# A nanobody against excinuclease ABC subunit C

A phenylalanine on a β-strand marks this site on excinuclease ABC subunit C from Algoriphagus, with helices and the chain's C-terminal tail nearby.

Target sequence: MPCYFYILYSTKLDKFYVGHTCEDLGERVRKHLTNHQGFTSKAKDWELVYFEEYNDKKEAFSRERQVKSWKSKKRIKELIESKS

Starting nanobody: QVQLVESGGGLVQAGGSLRLACIASGRTSDLLIMAWFRQAPGKEREFVAAINVILGTPYYGESVKGRFTISRDNAKNTVYLQMNRLKPEDTAVYFCAAMPARLLRLERPESYNFWGQGTQVTVSS

In silico complex, binder last:
Amino acid sequence: MPCYFYILYSTKLDKFYVGHTCEDLGERVRKHLTNHQGFTSKAKDWELVYFEEYNDKKEAFSRERQVKSWKSKKRIKELIESKS
Amino acid sequence: QVQLVESGGGLVQAGGSLRLACIASGRTSDLLIMAWFRQAPGKEREFVAAINVILGTPYYGESVKGRFTISRDNAKNTVYLQMNRLKPEDTAVYFCAAMPARLLRLERPESYNFWGQGTQVTVSS
């Protein structure tokens, strides 16, 4: 069962959200758009803009923590735009 | 890498319908957006439609909105363009395109990393 590192973007807030999941990625993103809890509740225009697939939850989680540690919108944009 | 192959083009009378398919192969697991563009003789490529292949969210160019429908079948790595109420102005070579991210502008050909060879659609009066 694949796991994912993923990035959402809100144009309204001009903010990124970074997460991981081992659930179906489409289902996970739909939950973000329909829930009134957590960090993504501040907007309803979150869009999936990037993801990476992993075989192991530890790898997806490690990637999430790495990208969060950048604390840099610029580096996140560069990651998204550099994907082949 | 990724290869895109279009099919379903041909000759159709005005008012008719046609369904294009684009089959993706190779390293398709990280694709996020697939799209259709078209190019008529003497014109630049025009954005037709795009779809987020993870979420199923469609996007349409203004000239085709309400007439064309983009859809996906992820089990077959295939995206379809259902073209209804065709007009002679829809005559063009239709190209499939794909990219792994959507932060770039969806309507810009420069945003897309992978392209098919195109399929001819001709709409006669």
């Amino acid at each position: 069962m694949p796991c994912y590192f993923y990035i959402l973007y809100s144009t309204k807030l001009d903010k990124f959200y970074v997460g991981h999941t081992c659930e179906d990625l489409g289902e996970r993103v739909r939950k973000h758009l329909t829930n009134h809890q957590g960090f993504t509740s501040k907007a309803k225009d979150w869009e999936l803009v990037y993801f990476e697939e992993y075989n192991d939850k530890k790898e997806a989680f490690s990637r999430e923590r790495q990208v969060k540690s950048w604390k840099s919108k610029k580096r996140i944009k560069e990651l998204i735009e550099s994907k082949s | 890498q990724v290869q895109l192959v279009e099919s379903g083009g041909g000759l159709v009378q005005a008012g008719g319908s046609l369904r294009l398919a684009c089959i993706a192969s190779g390293r398709t697991s990280d694709l996020l957006i697939m799209a259709w563009f078209r190019q008529a003789p003497g014109k630049e490529r025009e954005f037709v439609a795009a779809i987020n292949v993870i979420l199923g969210t469609p996007y349409y160019g203004e000239s085709v909105k309400g007439r064309f429908t983009i859809s996906r079948d992820n089990a077959k790595n295939t995206v379809y363009l259902q073209m209804n109420r065709l007009k002679p102005e829809d005559t063009a070579v239709y190209f499939c395109a794909a990219m792994p991210a959507r932060l770039l502008r969806l309507e810009r050909p420069e945003s897309y990393n992978f392209w098919g060879q195109g399929t001819q659609v001709t709409v006669s009066s």

That phenylalanine, target F51, initially packed against binder L32 (CDR1) and I54 (CDR2), while CDR3 reached from target E47 to S84. Numbering is sequential along each chain, not by an antibody scheme. All structures and effects were computed, not measured by experiment. Each variant was built on and compared with the reference, the best design up to that point.

## D30E+L32G+F114D

The variant's predicted affinity seemed lower than the reference's, and it could not be placed reliably. In CDR1, D30 had formed a salt bridge with target K83, and L32 had covered target L48, V49 and F51; F114 in CDR3 had no lasting contact. Glycine plausibly left that hydrophobic patch bare, though no mutation was isolated.

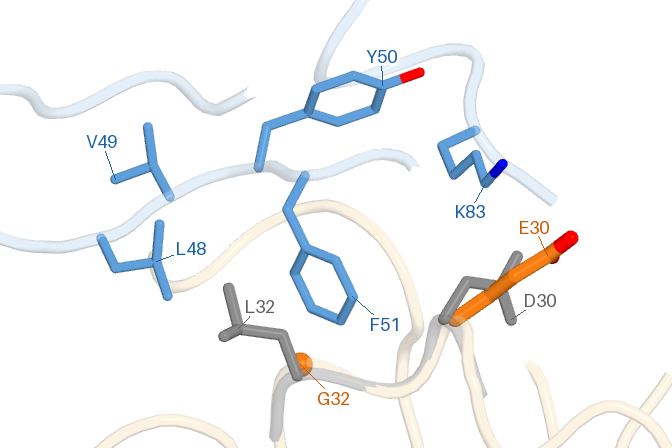
D30E+L32G laid onto the reference pose near target L48, F51 and K83, with old side chains gray, new ones orange and target residues blue. These views use one predicted model apiece and draw its polar contacts as dashes; the description keeps to bonds found in a majority of the models.

## V53W+P100L+R102W

With these mutations, predicted affinity rose, and the variant became the reference. In CDR3, W102 traded arginine's salt bridge with target E47 for packing, stayed against target V49 and added a backbone-to-backbone hydrogen bond to it. L100 extended proline's contact from target K83 to S84. Position 53 in CDR2 remained without a steady partner. Broader packing may have outweighed the lost charge pair.

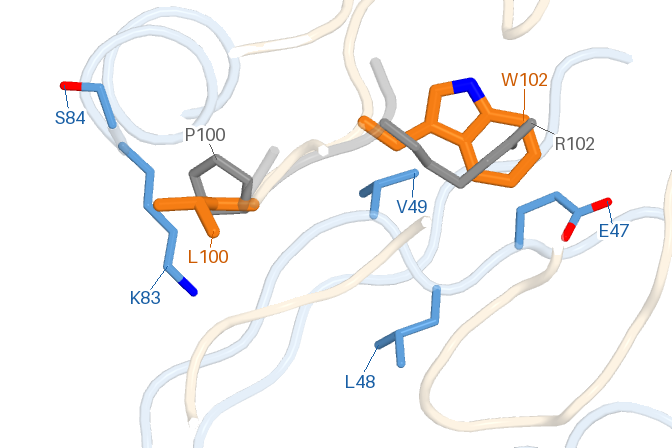
R102W+P100L near target E47, V49, K83 and S84.

## D30W+L32R+L103P

This combination was flagged for a large predicted affinity loss and gave no dependable pose. D30 had rested on target K83, L32 on the F51 patch, and L103 in CDR3 on target I80 and E81. Arginine brought charge to a nonpolar surface and proline restricted the backbone; either, or the bulky tryptophan, could have been responsible.

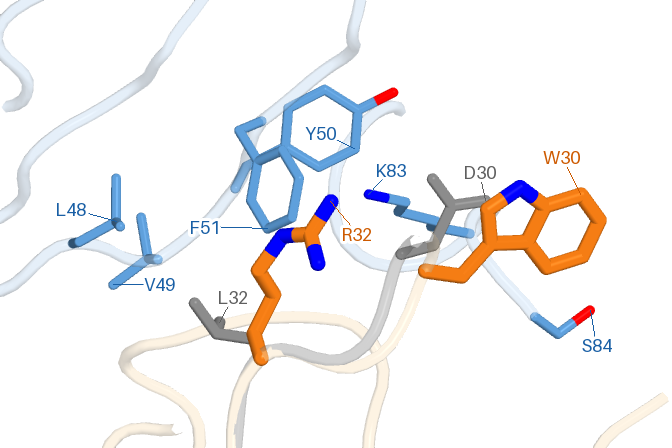
L32R+D30W laid onto the reference pose near target V49, F51 and K83.

## D30W+L31I+N113W

Modelled affinity appeared far below the reference's, with the binder's placement uncertain. D30 had packed against target K83, whereas L31 only grazed target F51, and N113 in CDR3 only brushed target K83 and S84. The tryptophans may have been too bulky for the interface rim.

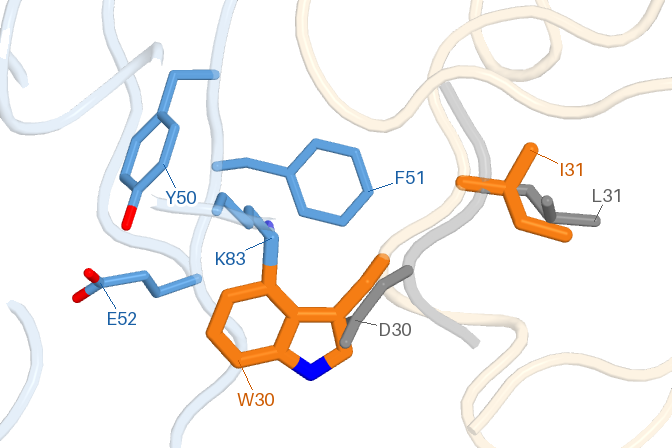
D30W+L31I near target F51 and K83.

## L55T

Once the binder carried L55T, its predicted affinity rose, making this the reference. In CDR2, leucine had packed on G26 and V29 of a target helix; threonine kept only V29, and binder L100 lost target S84. The contacts did not explain the gain, although a smaller, more polar residue may suit this edge.

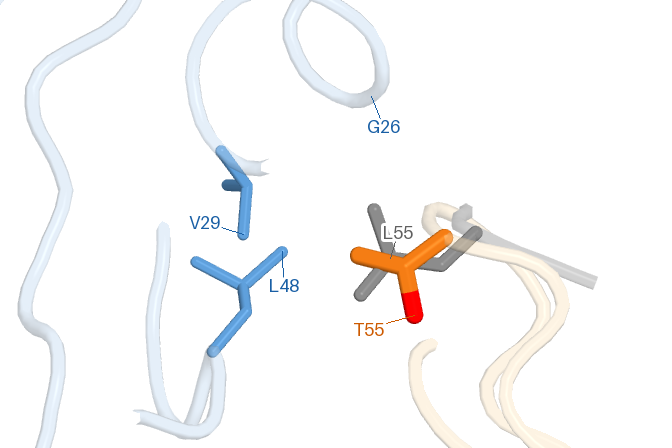
L55T near target G26, V29 and L48.

## D30P

D30P drew a flag for a steep drop in predicted affinity, and no reliable pose emerged. By then D30 only skimmed target F51 and K83, so there was little contact to lose. Proline lacks a backbone NH and limits backbone angles, suggesting that this position helped shape CDR1.

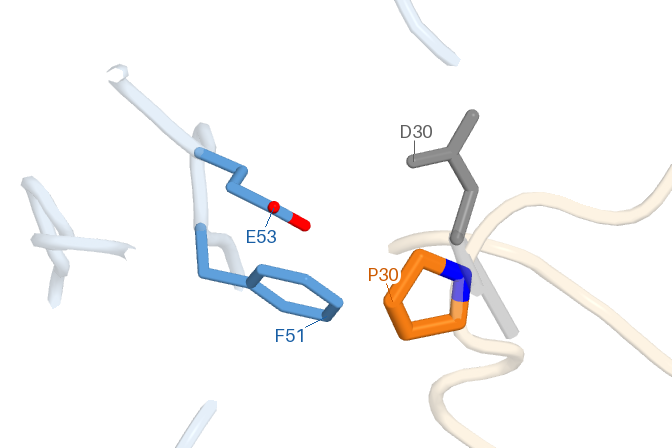
D30P laid onto the reference pose near target F51 and E53.

## L32I+L100V+A101S

Predicted affinity seemed weaker than the reference's. I32 kept target V49 and F51 but exchanged L48 for Y50. V100 touched target S84 as well as K83, and S101 retained alanine's packing on target I80 and K83 while hydrogen-bonding to the I80 backbone. These additions apparently did not compensate for the shift at 32 or the cost of confining a hydroxyl.

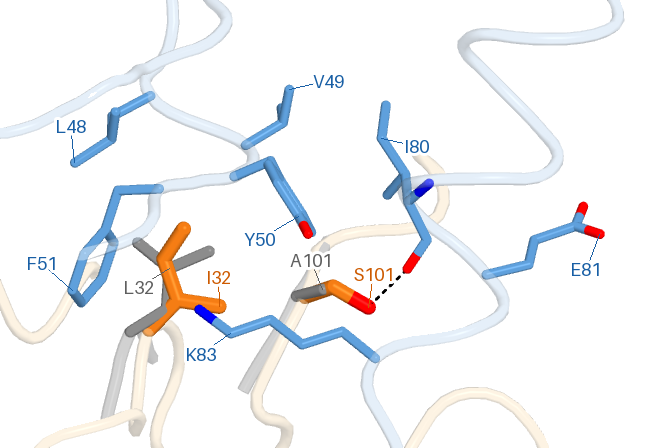
A101S+L32I near target L48, Y50, I80 and K83.

## S29T

With S29T in place, computed affinity held about steady, and the reference stood. Both serine and threonine only grazed target F51, so the extra methyl in CDR1 apparently found nothing to fill. Binder L103 lost its packing on target K77, at no evident cost.

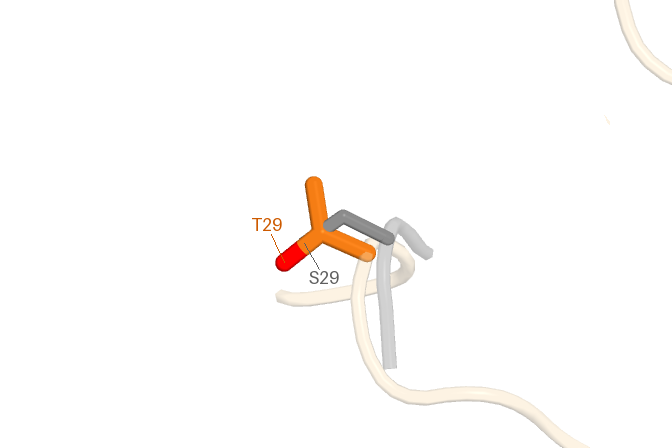
S29T, with no target residue close enough to be drawn.

## D30M+N52L+I54N

The flag here was a large predicted affinity loss, with no trustworthy pose. Besides replacing the lightly engaged D30, the variant reversed the polarity of neighboring CDR2 positions. N52 had hydrogen-bonded to the target L48 backbone, which leucine's side chain cannot do. I54 had packed on target L25, L48 and F51, probably poor surroundings for asparagine.

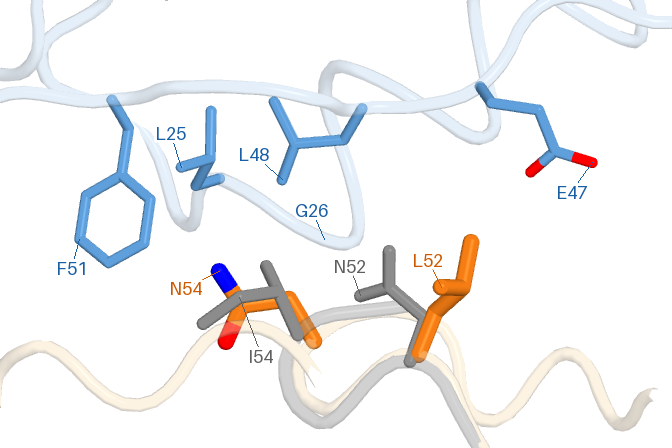
I54N+N52L laid onto the reference pose near target L25, L48 and F51.

## N52F+I54L+L103H

This variant's expected affinity looked far lower than the reference's, and its position was unresolved. Phenylalanine removed the amide that had bonded to target L48, and leucine altered the branching against target L25, L48 and F51. Histidine put a polar ring where L103 had lain along target K77, I80 and E81. Their separate effects remained unknown.

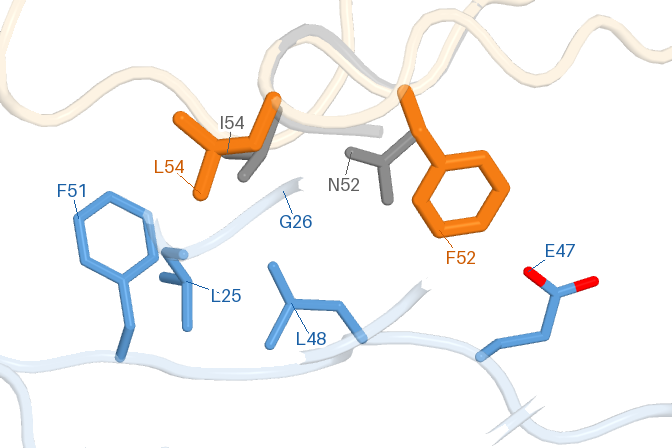
I54L+N52F laid onto the reference pose near target L25, L48 and F51.

## Y59K+A101T+W102Y

When the binder carried these mutations, predicted affinity fell sharply. Y59 in CDR2 had packed on and hydrogen-bonded to target E47; lysine made no stable contact despite its complementary charge. Y102 preserved tryptophan's contacts and added a hydrogen bond to E47. T101 added target Y50 and a bond to the target I80 backbone, while binder L103 reached target F16. Losing Y59 or crowding position 101 may have outweighed these additions.

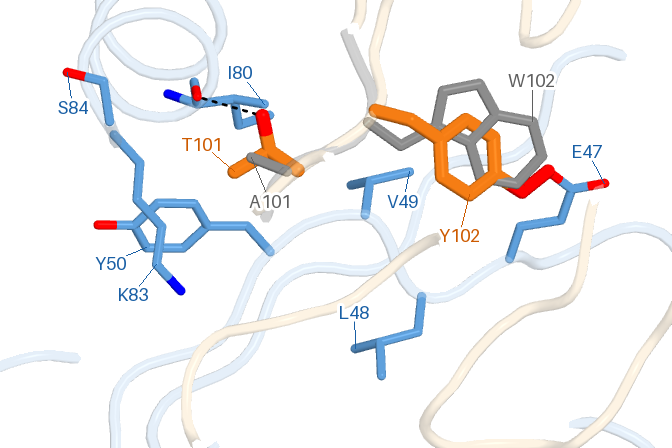
A101T+W102Y near target E47, V49, Y50 and I80.

## M34V+T57N+P58T

This set was flagged for a predicted affinity gain and became the reference. None of the original residues had steadily touched the target, nor did V34 in CDR1 or T58 in CDR2. N57, however, hydrogen-bonded to target E47, its amide suiting the carboxylate. That bond was the visible explanation, although the other mutations may have adjusted the loops.

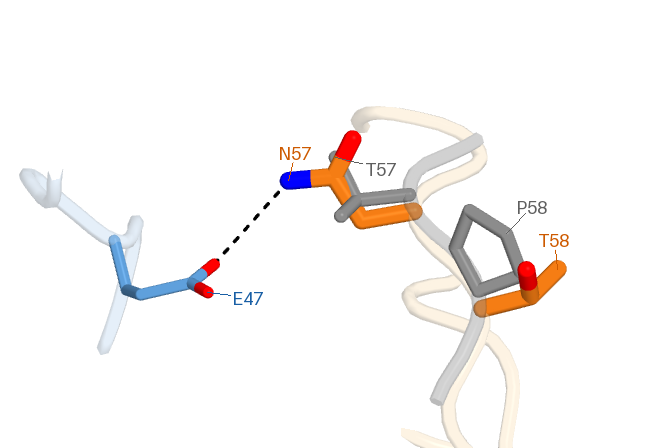
T57N+P58T near target E47.

## D30N+L32Y+L103I

Predicted affinity appeared to drop far below the reference's, without a convincing pose. N30 neutralized a residue only brushing target F51 and K83. Y32 placed a large ring where leucine had fitted target L48, V49 and F51, and I103 changed the branching against target K77, I80 and E81. Poor shape matching was a plausible cause.

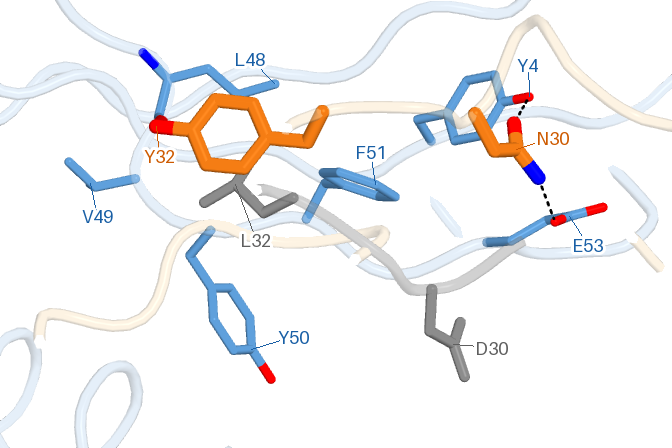
L32Y+D30N near target L48, V49 and F51.

## A101I

With A101I alone, modelled affinity fell steeply and the binder could not be positioned with confidence. Alanine's methyl had sat against target I80 and K83. Isoleucine probably overfilled that space, consistent with the poorer serine and threonine variants.

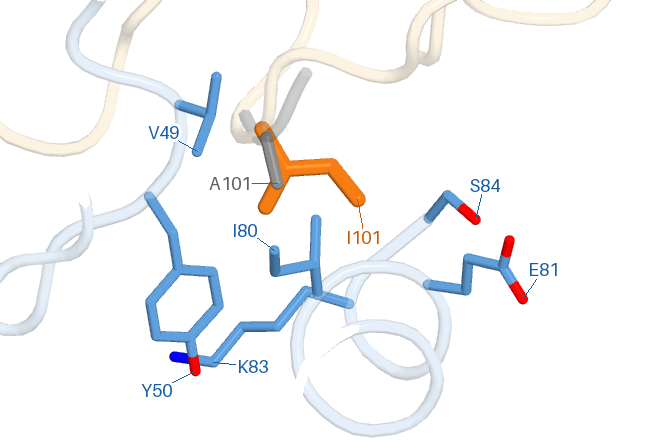
A101I near target Y50, I80 and K83.

## L32I

L32I raised a flag for a large predicted affinity loss. Isoleucine again kept target V49 and F51 while exchanging L48 for Y50, and binder T55 also lost its contact with target L48. Because the isomers have similar hydrophobicity, this pointed to shape: leucine branches farther from the backbone and apparently reached L48 better.

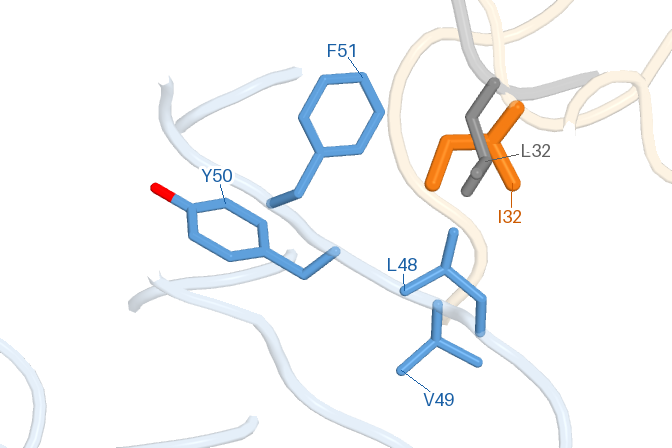
L32I near target L48, V49, Y50 and F51.

## S29K+L31I+E107D

The variant's predicted affinity seemed higher than the reference's, and it was carried forward. Serine had only grazed target F51 and E53, whereas the longer, positive K29 formed a salt bridge with E53. Position 31 still just brushed F51, and 107 in CDR3 still had no steady partner. The bridge was the likeliest contributor, offsetting the loss of binder N52's bond to target L48, L103's packing on target I80 and N113's on target S84.

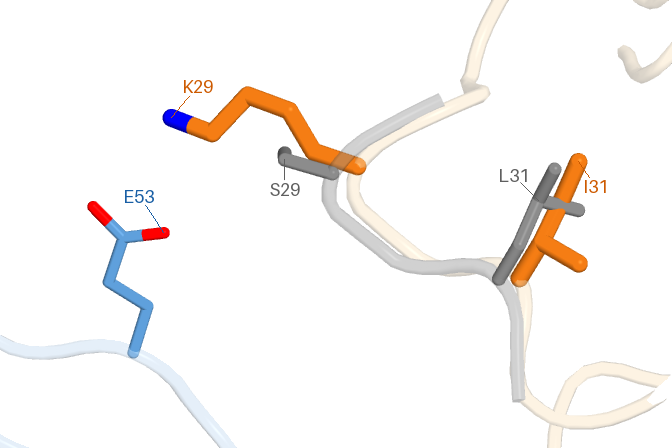
S29K+L31I near target E53.

## The resulting design

The best design combined V53W+P100L+R102W, L55T, M34V+T57N+P58T and S29K+L31I+E107D. It had a confidently modelled interface and far higher predicted affinity than the starting nanobody.

Final sequence: QVQLVESGGGLVQAGGSLRLACIASGRTKDILIVAWFRQAPGKEREFVAAINWITGNTYYGESVKGRFTISRDNAKNTVYLQMNRLKPEDTAVYFCAAMLAWLLRLDRPESYNFWGQGTQVTVSS

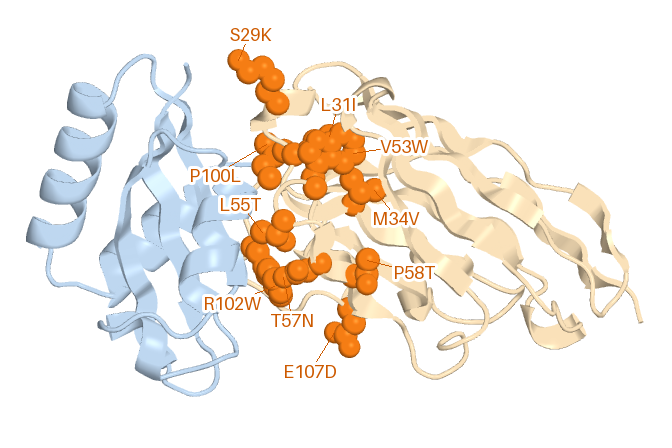
The final complex, with the target pale blue, the binder pale orange and side chains that differ from the start as orange spheres.

## What the target wants

The predictions favored closely fitted aliphatic residues on the target's L25, L48, V49 and F51 patch: leucine specifically at binder 32, with I54 alongside and the smaller T55 against target V29. In CDR3 they favored alanine at 101 against target I80 and K83. The best design surrounded it with L100 on target K83 and S84, W102 packing on and backbone-bonded to target V49, and L103 along target K77 and E81, though these were never varied alone.

Around that core, the favored designs offered target E47 neutral hydrogen-bonding partners, chiefly binder Y59, and gave target E53 a lysine at binder 29. The predictions argued against enlarging 101, reshaping 32 or placing proline at 30. Every variant that replaced binder D30, N52, I54 or L103 lacked a reliable pose, usually alongside other mutations, so retaining them was the cautious choice. Extra hydrogen bonds alone did not ensure higher predicted affinity.